# Fitting a nanobody to a helix and strand of an EthD domain

The site on this bacterial EthD domain-containing protein posed a mixed chemical problem. Along a helical stretch and the neighboring strand, small hydrophobic side chains lay among glutamates and arginines, so a binder had to cover nonpolar surface while accommodating charges of both signs. Every structure and binding outcome described here was computed, not measured.

Target sequence: MAKSLLIALTSPASANSVEDFTTWYEETHIPEIRAVIPSVTEVSRYVLASVGNAGNDLPRFLAVYEIDDADPTAAEAALGAAMGAGQLTMTAALDGTVNPPVLQFFRGI

Starting nanobody: QVQLQESGGGLVQAGGSLRLSCAASGRSVSTFAMGWFRQAPGKEREFVAAVFGNGGFTYNADSVKGRFTISRDNAKNTVSLQMNSLKPEDTAVYYCAAFIKDRDTRKWRNYWGQGTQVTVSS

Co-folded model of the target and the binder:
């Protein structure tokens, strides 16, 4: 069981963007997050399994970043700083409006 | 599916320099995060530096900022760590790491080398 987690819920900009979104996520985004948060030890990806996506037809994806630090405060600060400085590569294939990204840190209990 | 081999460790005086190298085989790592970690006796393994992409994006731990430089040669499938202004506190086994999606488990995780000893004498 990881000491803490970052979870990210995201959607592609459209059904037609799923391939570009997935390529960006796996080949660019996950490596960048790992470099910004070096305490990340594993990452897993999931797709929403419900019959009919909640709220709309866009797919919804979950990334779970396992963090080897019981206090994720430093990781949260590093991610916020990188985002504010424009250091993360973005893509037009990421939906920022209909199903915007949700990023949350969790401590193990 | 990936094997990592470190080289370049050794004994050096404080204030000196060393360059570590890590050769990857079995799989191209050009698009993955590569990095260096170190472990002193009785301590947990700690992050030193990471590089992502075709040699652009790097991060360093605060303890080595301004002294260590990580770089990558994608044509040789290698990553290097230039260590300058070495201090006795830098004495440790240095491990190369590649952060890669494991095809069997479909999880990204670190693959580790065997380590190379760096000893900094005062």
């Amino acid at each position: 069981m990881a000491k803490s987690l970052l979870i990210a819920l995201t959607s592609p900009a459209s059904a037609n963007s799923v391939e570009d979104f997935t390529t960006w996520y796996e080949e660019t985004h996950i490596p960048e997050i790992r470099a910004v948060i070096p305490s990340v030890t594993e990452v897993s990806r999931y797709v929403l399994a419900s019959v009919g996506n909640a709220g709309n037809d866009l797919p919804r994806f979950l990334a779970v970043y396992e963090i080897d630090d019981a206090d994720p405060t430093a990781a949260e600060a590093a991610l916020g700083a990188a985002m504010g400085a424009g250091q993360l590569t973005m893509t037009a294939a990421l939906d920022g409006t209909v199903n915007p990204p949700v990023l949350q840190f969790f401590r193990g209990i | 599916q990936v094997q990592l081999q470190e080289s370049g460790g050794g004994l050096v005086q404080a204030g000196g320099s060393l360059r570590l190298s890590c050769a990857a085989s079995g799989r191209s790592v050009s698009t993955f995060a590569m990095g260096w970690f170190r472990q002193a006796p009785g301590k947990e393994r700690e992050f030193v530096a990471a590089v992502f992409g075709n040699g652009g994006f790097t991060y360093n731990a605060d303890s080595v900022k301004g002294r260590f430089t990580i770089s990558r040669d994608n044509a040789k499938n290698t990553v290097s760590l230039q260590m300058n202004s070495l201090k006795p506190e830098d004495t440790a086994v240095y491990y190369c790491a590649a952060f890669i999606k494991d095809r069997d488990t479909r999880k990204w995780r670190n693959y580790w080398g065997q380590g190379t000893q760096v000893t900094v004498s005062s």

Numbering runs sequentially along each chain, not by an antibody convention. In the starting model, the binder's CDR2 lay across the target's helical stretch, CDR3 reached from there to the strand, and framework residues F37 and F47 met target R34 and P38. Each step was made on the best design so far, called the reference, and compared with it. All replacements are in the binder.

## F99→Q

The predicted effect of F99→Q on binding was a large reduction. In CDR3, F99 had packed against target R34, E42 and V43, between helix and strand. The variant had no reliable pose, but a flexible amide is probably a poor substitute for a ring covering valine and the aliphatic parts of charged side chains.

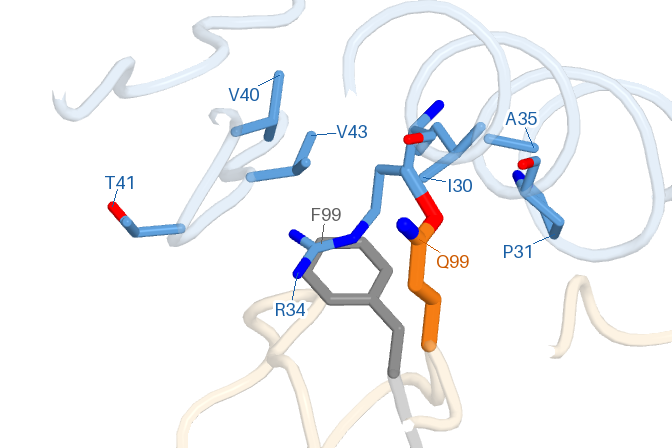
F99→Q near target I30, R34 and V43, with the old side chain gray, the new one orange and target residues blue. In every panel, a dashed line is a polar contact in that particular model; the discussion ignores those that don't recur across predictions.

## K107→E

Incorporating K107→E was predicted to reduce affinity sharply. This CDR3 lysine had formed a salt bridge with target E42. No dependable complex emerged, plausibly because reversing the charge turned attraction into repulsion.

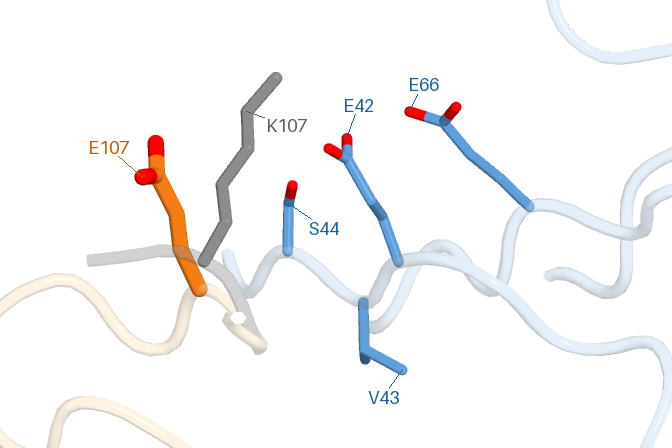
K107→E laid onto the earlier pose, near target E42, S44 and E66.

## F52→W + F57→I + K101→E + R106→H

With F52→W + F57→I + K101→E + R106→H, modelled binding deteriorated greatly. In CDR2, F52 had covered target T28, P31 and E32, and F57 had met V36 and Q87. In CDR3, K101 had paired with target E26, while R106 only grazed V43. Placing an acid opposite E26 was an obvious suspect, but with simultaneous replacements and no trustworthy pose, the blame could not be assigned.

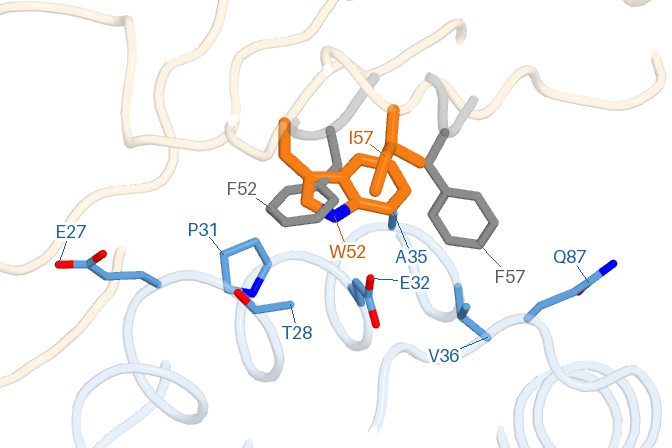
F52→W and F57→I near target T28, P31, E32, V36 and Q87.

## F99→D

The computed effect of F99→D was a steep loss of binding, with no convincing placement. Aspartate might seem a partner for target R34, but it removed the ring that had covered V43 and put a negative charge near E42. As with glutamine, lost hydrophobic packing was a likely cause.

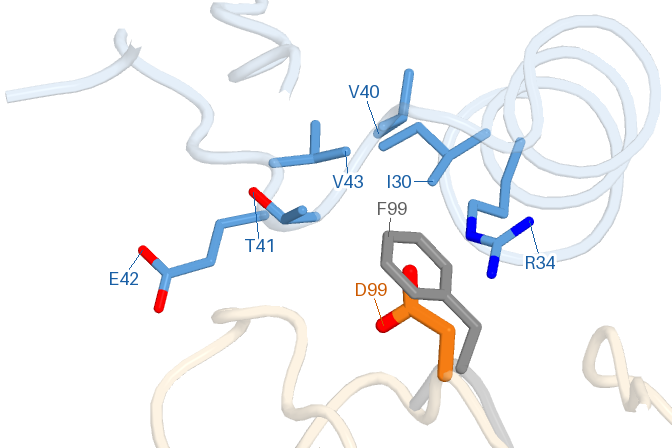
F99→D laid onto the earlier pose, near target R34, E42 and V43.

## K101→Y

Introducing K101→Y was expected to weaken affinity severely. Tyrosine could not reproduce the lysine's salt bridge to target E26, and its ring is bulkier and stiffer. Either might explain why the pose became uncertain.

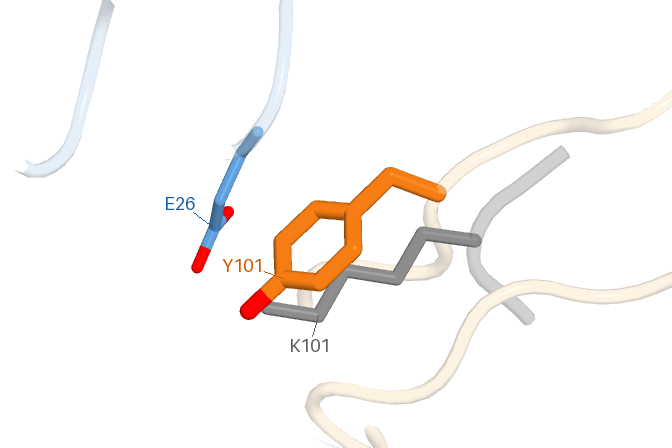
K101→Y laid onto the earlier pose, beside target E26.

## W108→M

For W108→M, predicted binding fell far below the reference. This CDR3 tryptophan had packed against target E26, I30, V43 and R45, and its backbone had hydrogen-bonded to that of V43. Methionine is hydrophobic too, yet gave no credible pose, suggesting that the patch needed a broad, flat side chain.

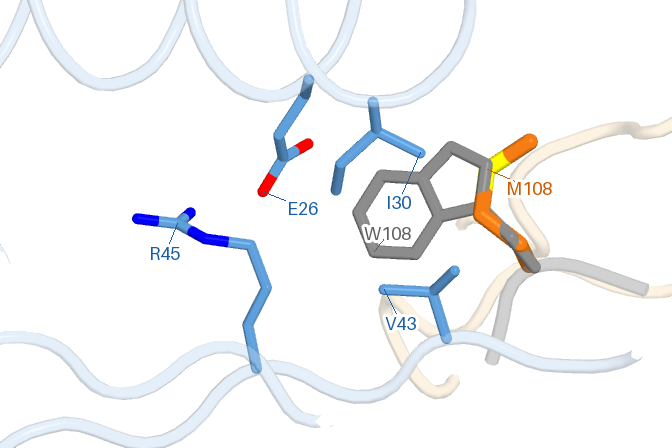
W108→M laid onto the earlier pose, near target E26, I30, V43 and R45.

## F99→D + K107→H

The modelled effect of F99→D + K107→H was another large reduction, without a reliable complex. The pair removed the ring over target R34 and V43 and put a shorter, mostly neutral side chain opposite E42. Since F99→D had been so damaging alone, this said little about histidine. The starting design remained the reference.

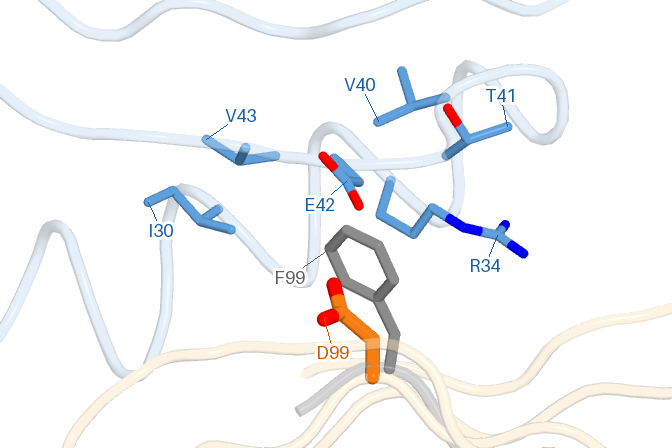
F99→D laid onto the earlier pose, with target R34, E42 and V43.

## F52→I

Incorporating F52→I was predicted to raise affinity. Where phenylalanine had touched target T28, P31 and E32, isoleucine kept P31 and E32 and exchanged T28 for A35. The compact, branched side chain may have sat more snugly against the proline and alanine. This variant became the reference.

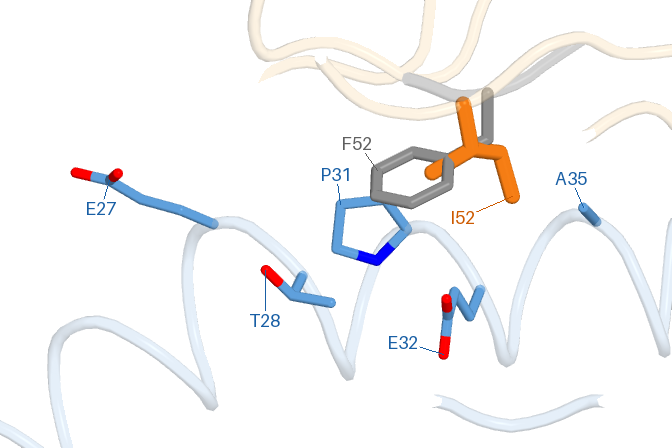
F52→I near target T28, P31, E32 and A35.

## A33→K + I52→T + A97→K + K101→R

With A33→K + I52→T + A97→K + K101→R, computed binding worsened drastically and the pose was unresolved. A33 in CDR1 had rested on target P31, and A97 in CDR3 had brushed R34, so lysines there may have crowded the interface or repelled the arginine. Threonine also made the contact with P31 and A35 more polar, while arginine kept the charge facing E26 but altered its shape. No single cause was isolated.

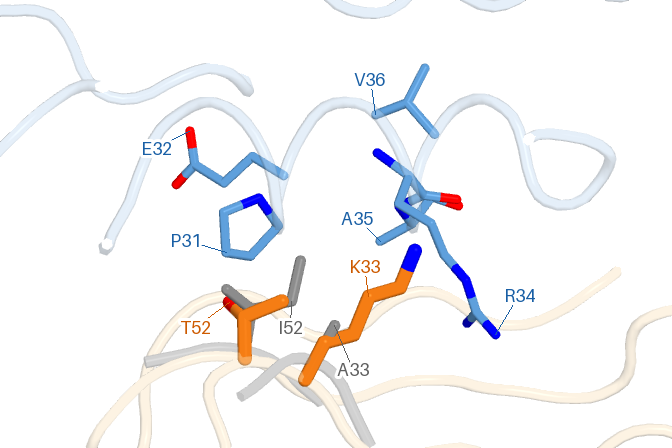
I52→T and A33→K laid onto the earlier pose, near target P31, E32, R34 and A35.

## F57→S + R109→K

The predicted effect of F57→S + R109→K was an improvement. By now F57 only skimmed target E32, and serine made no persistent contact. In CDR3, R109 gave up a salt bridge with target E42, leaving lysine lightly touching T41 and E42.

The gains lay elsewhere: binder Y59 packed against and hydrogen-bonded to target E32, and binder K107 gained a salt bridge with E66. The replacements may have let their neighbors settle better, though neither could be credited alone. Both were carried forward.

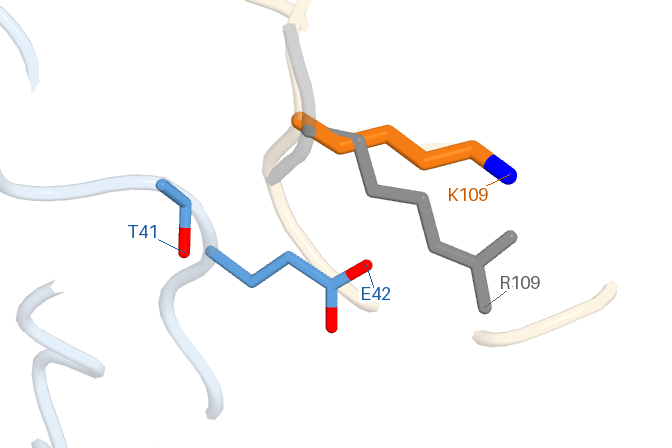
R109→K beside target T41 and E42.

## F99→L + R106→P

Adding F99→L + R106→P was expected to lower affinity. Leucine kept the phenylalanine's contact with target R34 but lost V43. Proline, replacing an arginine that scarcely met the target, packed on R45 and made a backbone hydrogen bond to it, and binder N110 gained hydrogen bonds to the backbone of target V40 and T41.

Against that, the binder lost the salt bridges from K101 to E26 and K107 to E66, and the hydrogen bond from Y59 to the Q87 backbone. Those losses apparently outweighed the gains, though either replacement could have caused them. The reference stood.

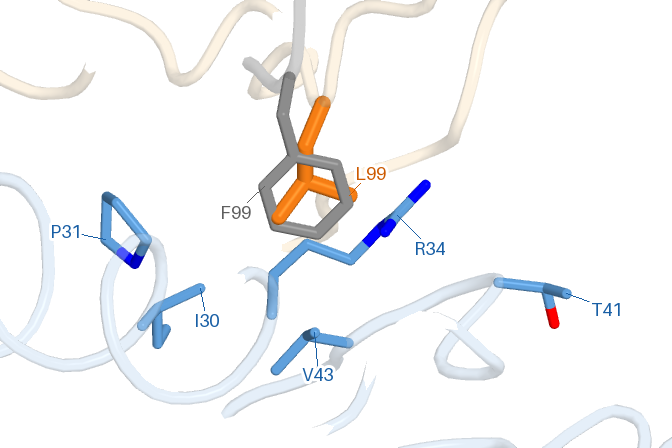
F99→L near target I30, R34 and V43.

## W108→V

For W108→V, modelled binding declined steeply, leaving no dependable pose. Valine was probably too short to span target E26, I30, V43 and R45 as tryptophan had. As with methionine, hydrophobicity alone seemed insufficient.

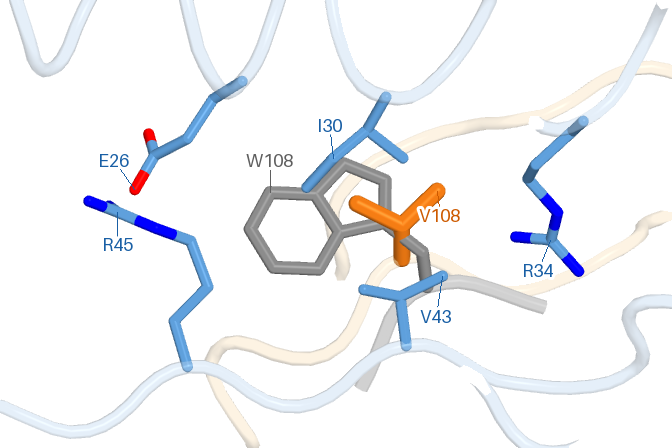
W108→V near target E26, I30, V43 and R45.

## N110→K

The computed effect of N110→K was a large loss of binding. This CDR3 asparagine had hydrogen-bonded to target R34 at the start, but in the reference it only brushed R34 and T41. Such light contacts did not explain the loss of a credible pose, although a longer, positive side chain may have clashed with or repelled R34.

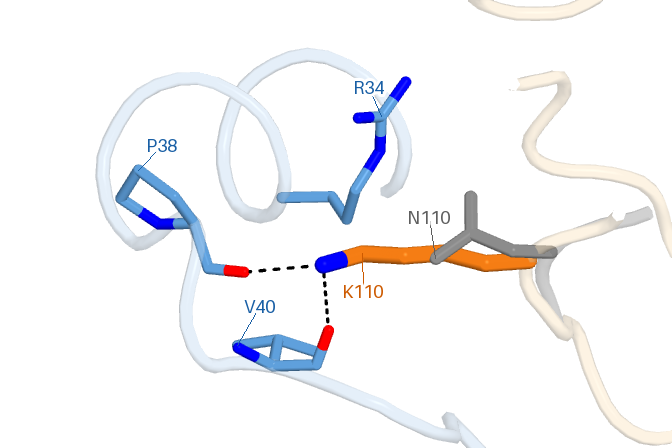
N110→K near target R34, P38 and V40.

## W108→K

Incorporating W108→K was predicted to cut affinity heavily, and the binder could not be placed reliably. Lysine might in principle have paired with target E26, but it offered no ring to cover I30 and V43 and brought positive charge toward R45.

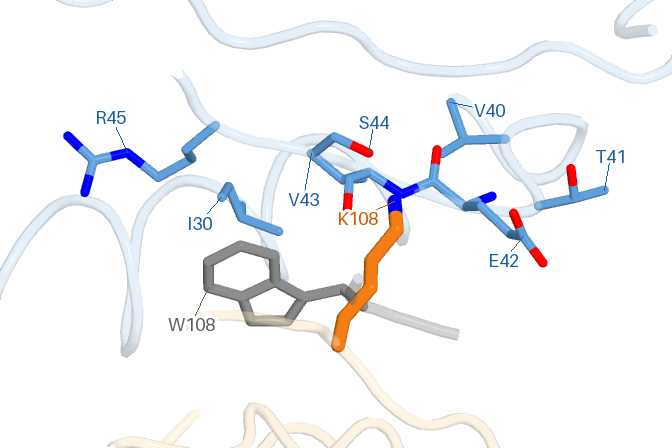
W108→K laid onto the earlier pose, near target I30, V43 and R45.

## G53→M

With G53→M, predicted binding improved. The CDR2 glycine had grazed target E27, and methionine made no lasting contact, so the benefit appeared indirect. Binder F32 in CDR1 now packed on target E27 and P31, and binder N54 hydrogen-bonded to T28, while A33 left P31. Replacing a flexible glycine may have reshaped CDR2 and shifted the adjacent loop. M53 entered the reference.

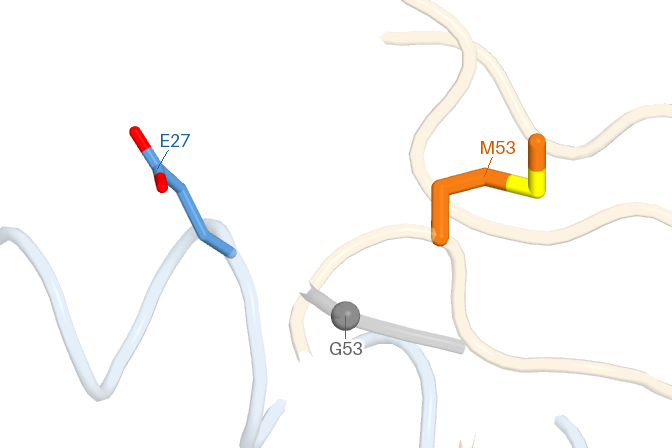
G53→M near target E27.

## N54→R + S57→N + Y59→F + W108→F

The modelled effect of N54→R + S57→N + Y59→F + W108→F was an improvement. In CDR2, R54 still packed on target E27 and traded the hydrogen bond to T28 for a salt bridge with E27. Where serine had barely reached target E32 and T89, N57 hydrogen-bonded to E32 and the Q87 backbone. These were the very bonds that position 59 lost with its hydroxyl; F59 also left Q87 but stayed packed on E32, A35 and V36.

F108 preserved the tryptophan's packing on target E26, I30, V43 and R45 and its backbone bond to V43, consistent with a need for an aromatic ring. Binder K101 also gained packing on E26. All four replacements were kept, with their individual contributions unresolved.

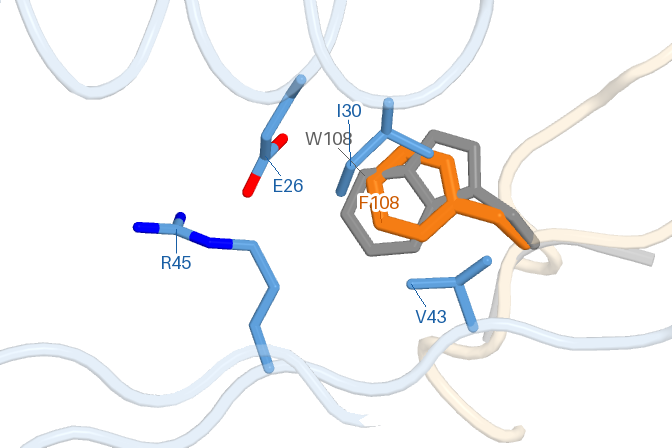
W108→F near target E26, I30, V43 and R45.

## The resulting design

The best design overall carried F52→I + G53→M + N54→R + F57→N + Y59→F + W108→F + R109→K. It was predicted to bind far better than the starting nanobody, with a confidently modelled interface.

Final sequence: QVQLQESGGGLVQAGGSLRLSCAASGRSVSTFAMGWFRQAPGKEREFVAAVIMRGGNTFNADSVKGRFTISRDNAKNTVSLQMNSLKPEDTAVYYCAAFIKDRDTRKFKNYWGQGTQVTVSS

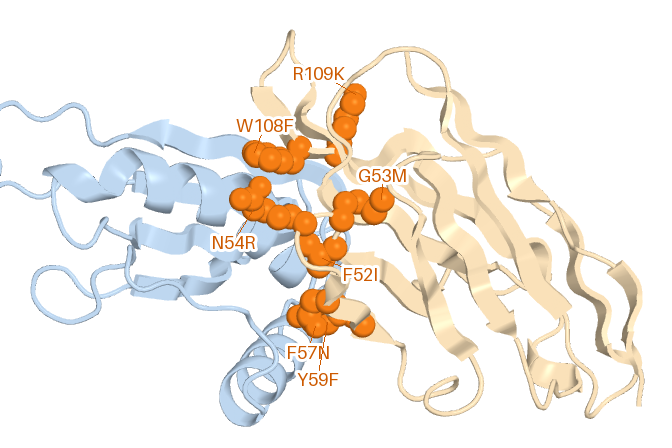
The final complex, with the target pale blue, the binder pale orange and side chains that differ from the start as orange spheres.

## What this target wants from a binder

The predictions favored aromatic rings in CDR3 between the target's helix and strand: phenylalanine at binder position 99, finally lying on I30, P31 and R34, and tryptophan or phenylalanine at 108, covering I30 and V43 with its backbone bonded to the strand. Around these they favored positive charges facing the target's glutamates, with K101 at E26, K107 at E42 and E66 and, less certainly, R54 at E27.

Along the helix, the favored models placed binder F32, I52 and F59 over target P31, A35 and V36, with N57 supplying hydrogen bonds to E32 and Q87. Methionine was preferred to glycine at 53 despite making no steady contact, and framework F37 and F47 covered target P38.

The predictions argued against polar or acidic replacements at 99, non-aromatic side chains at 108, giving up the lysines at 101 and 107, and putting lysine at 110, close to target R34.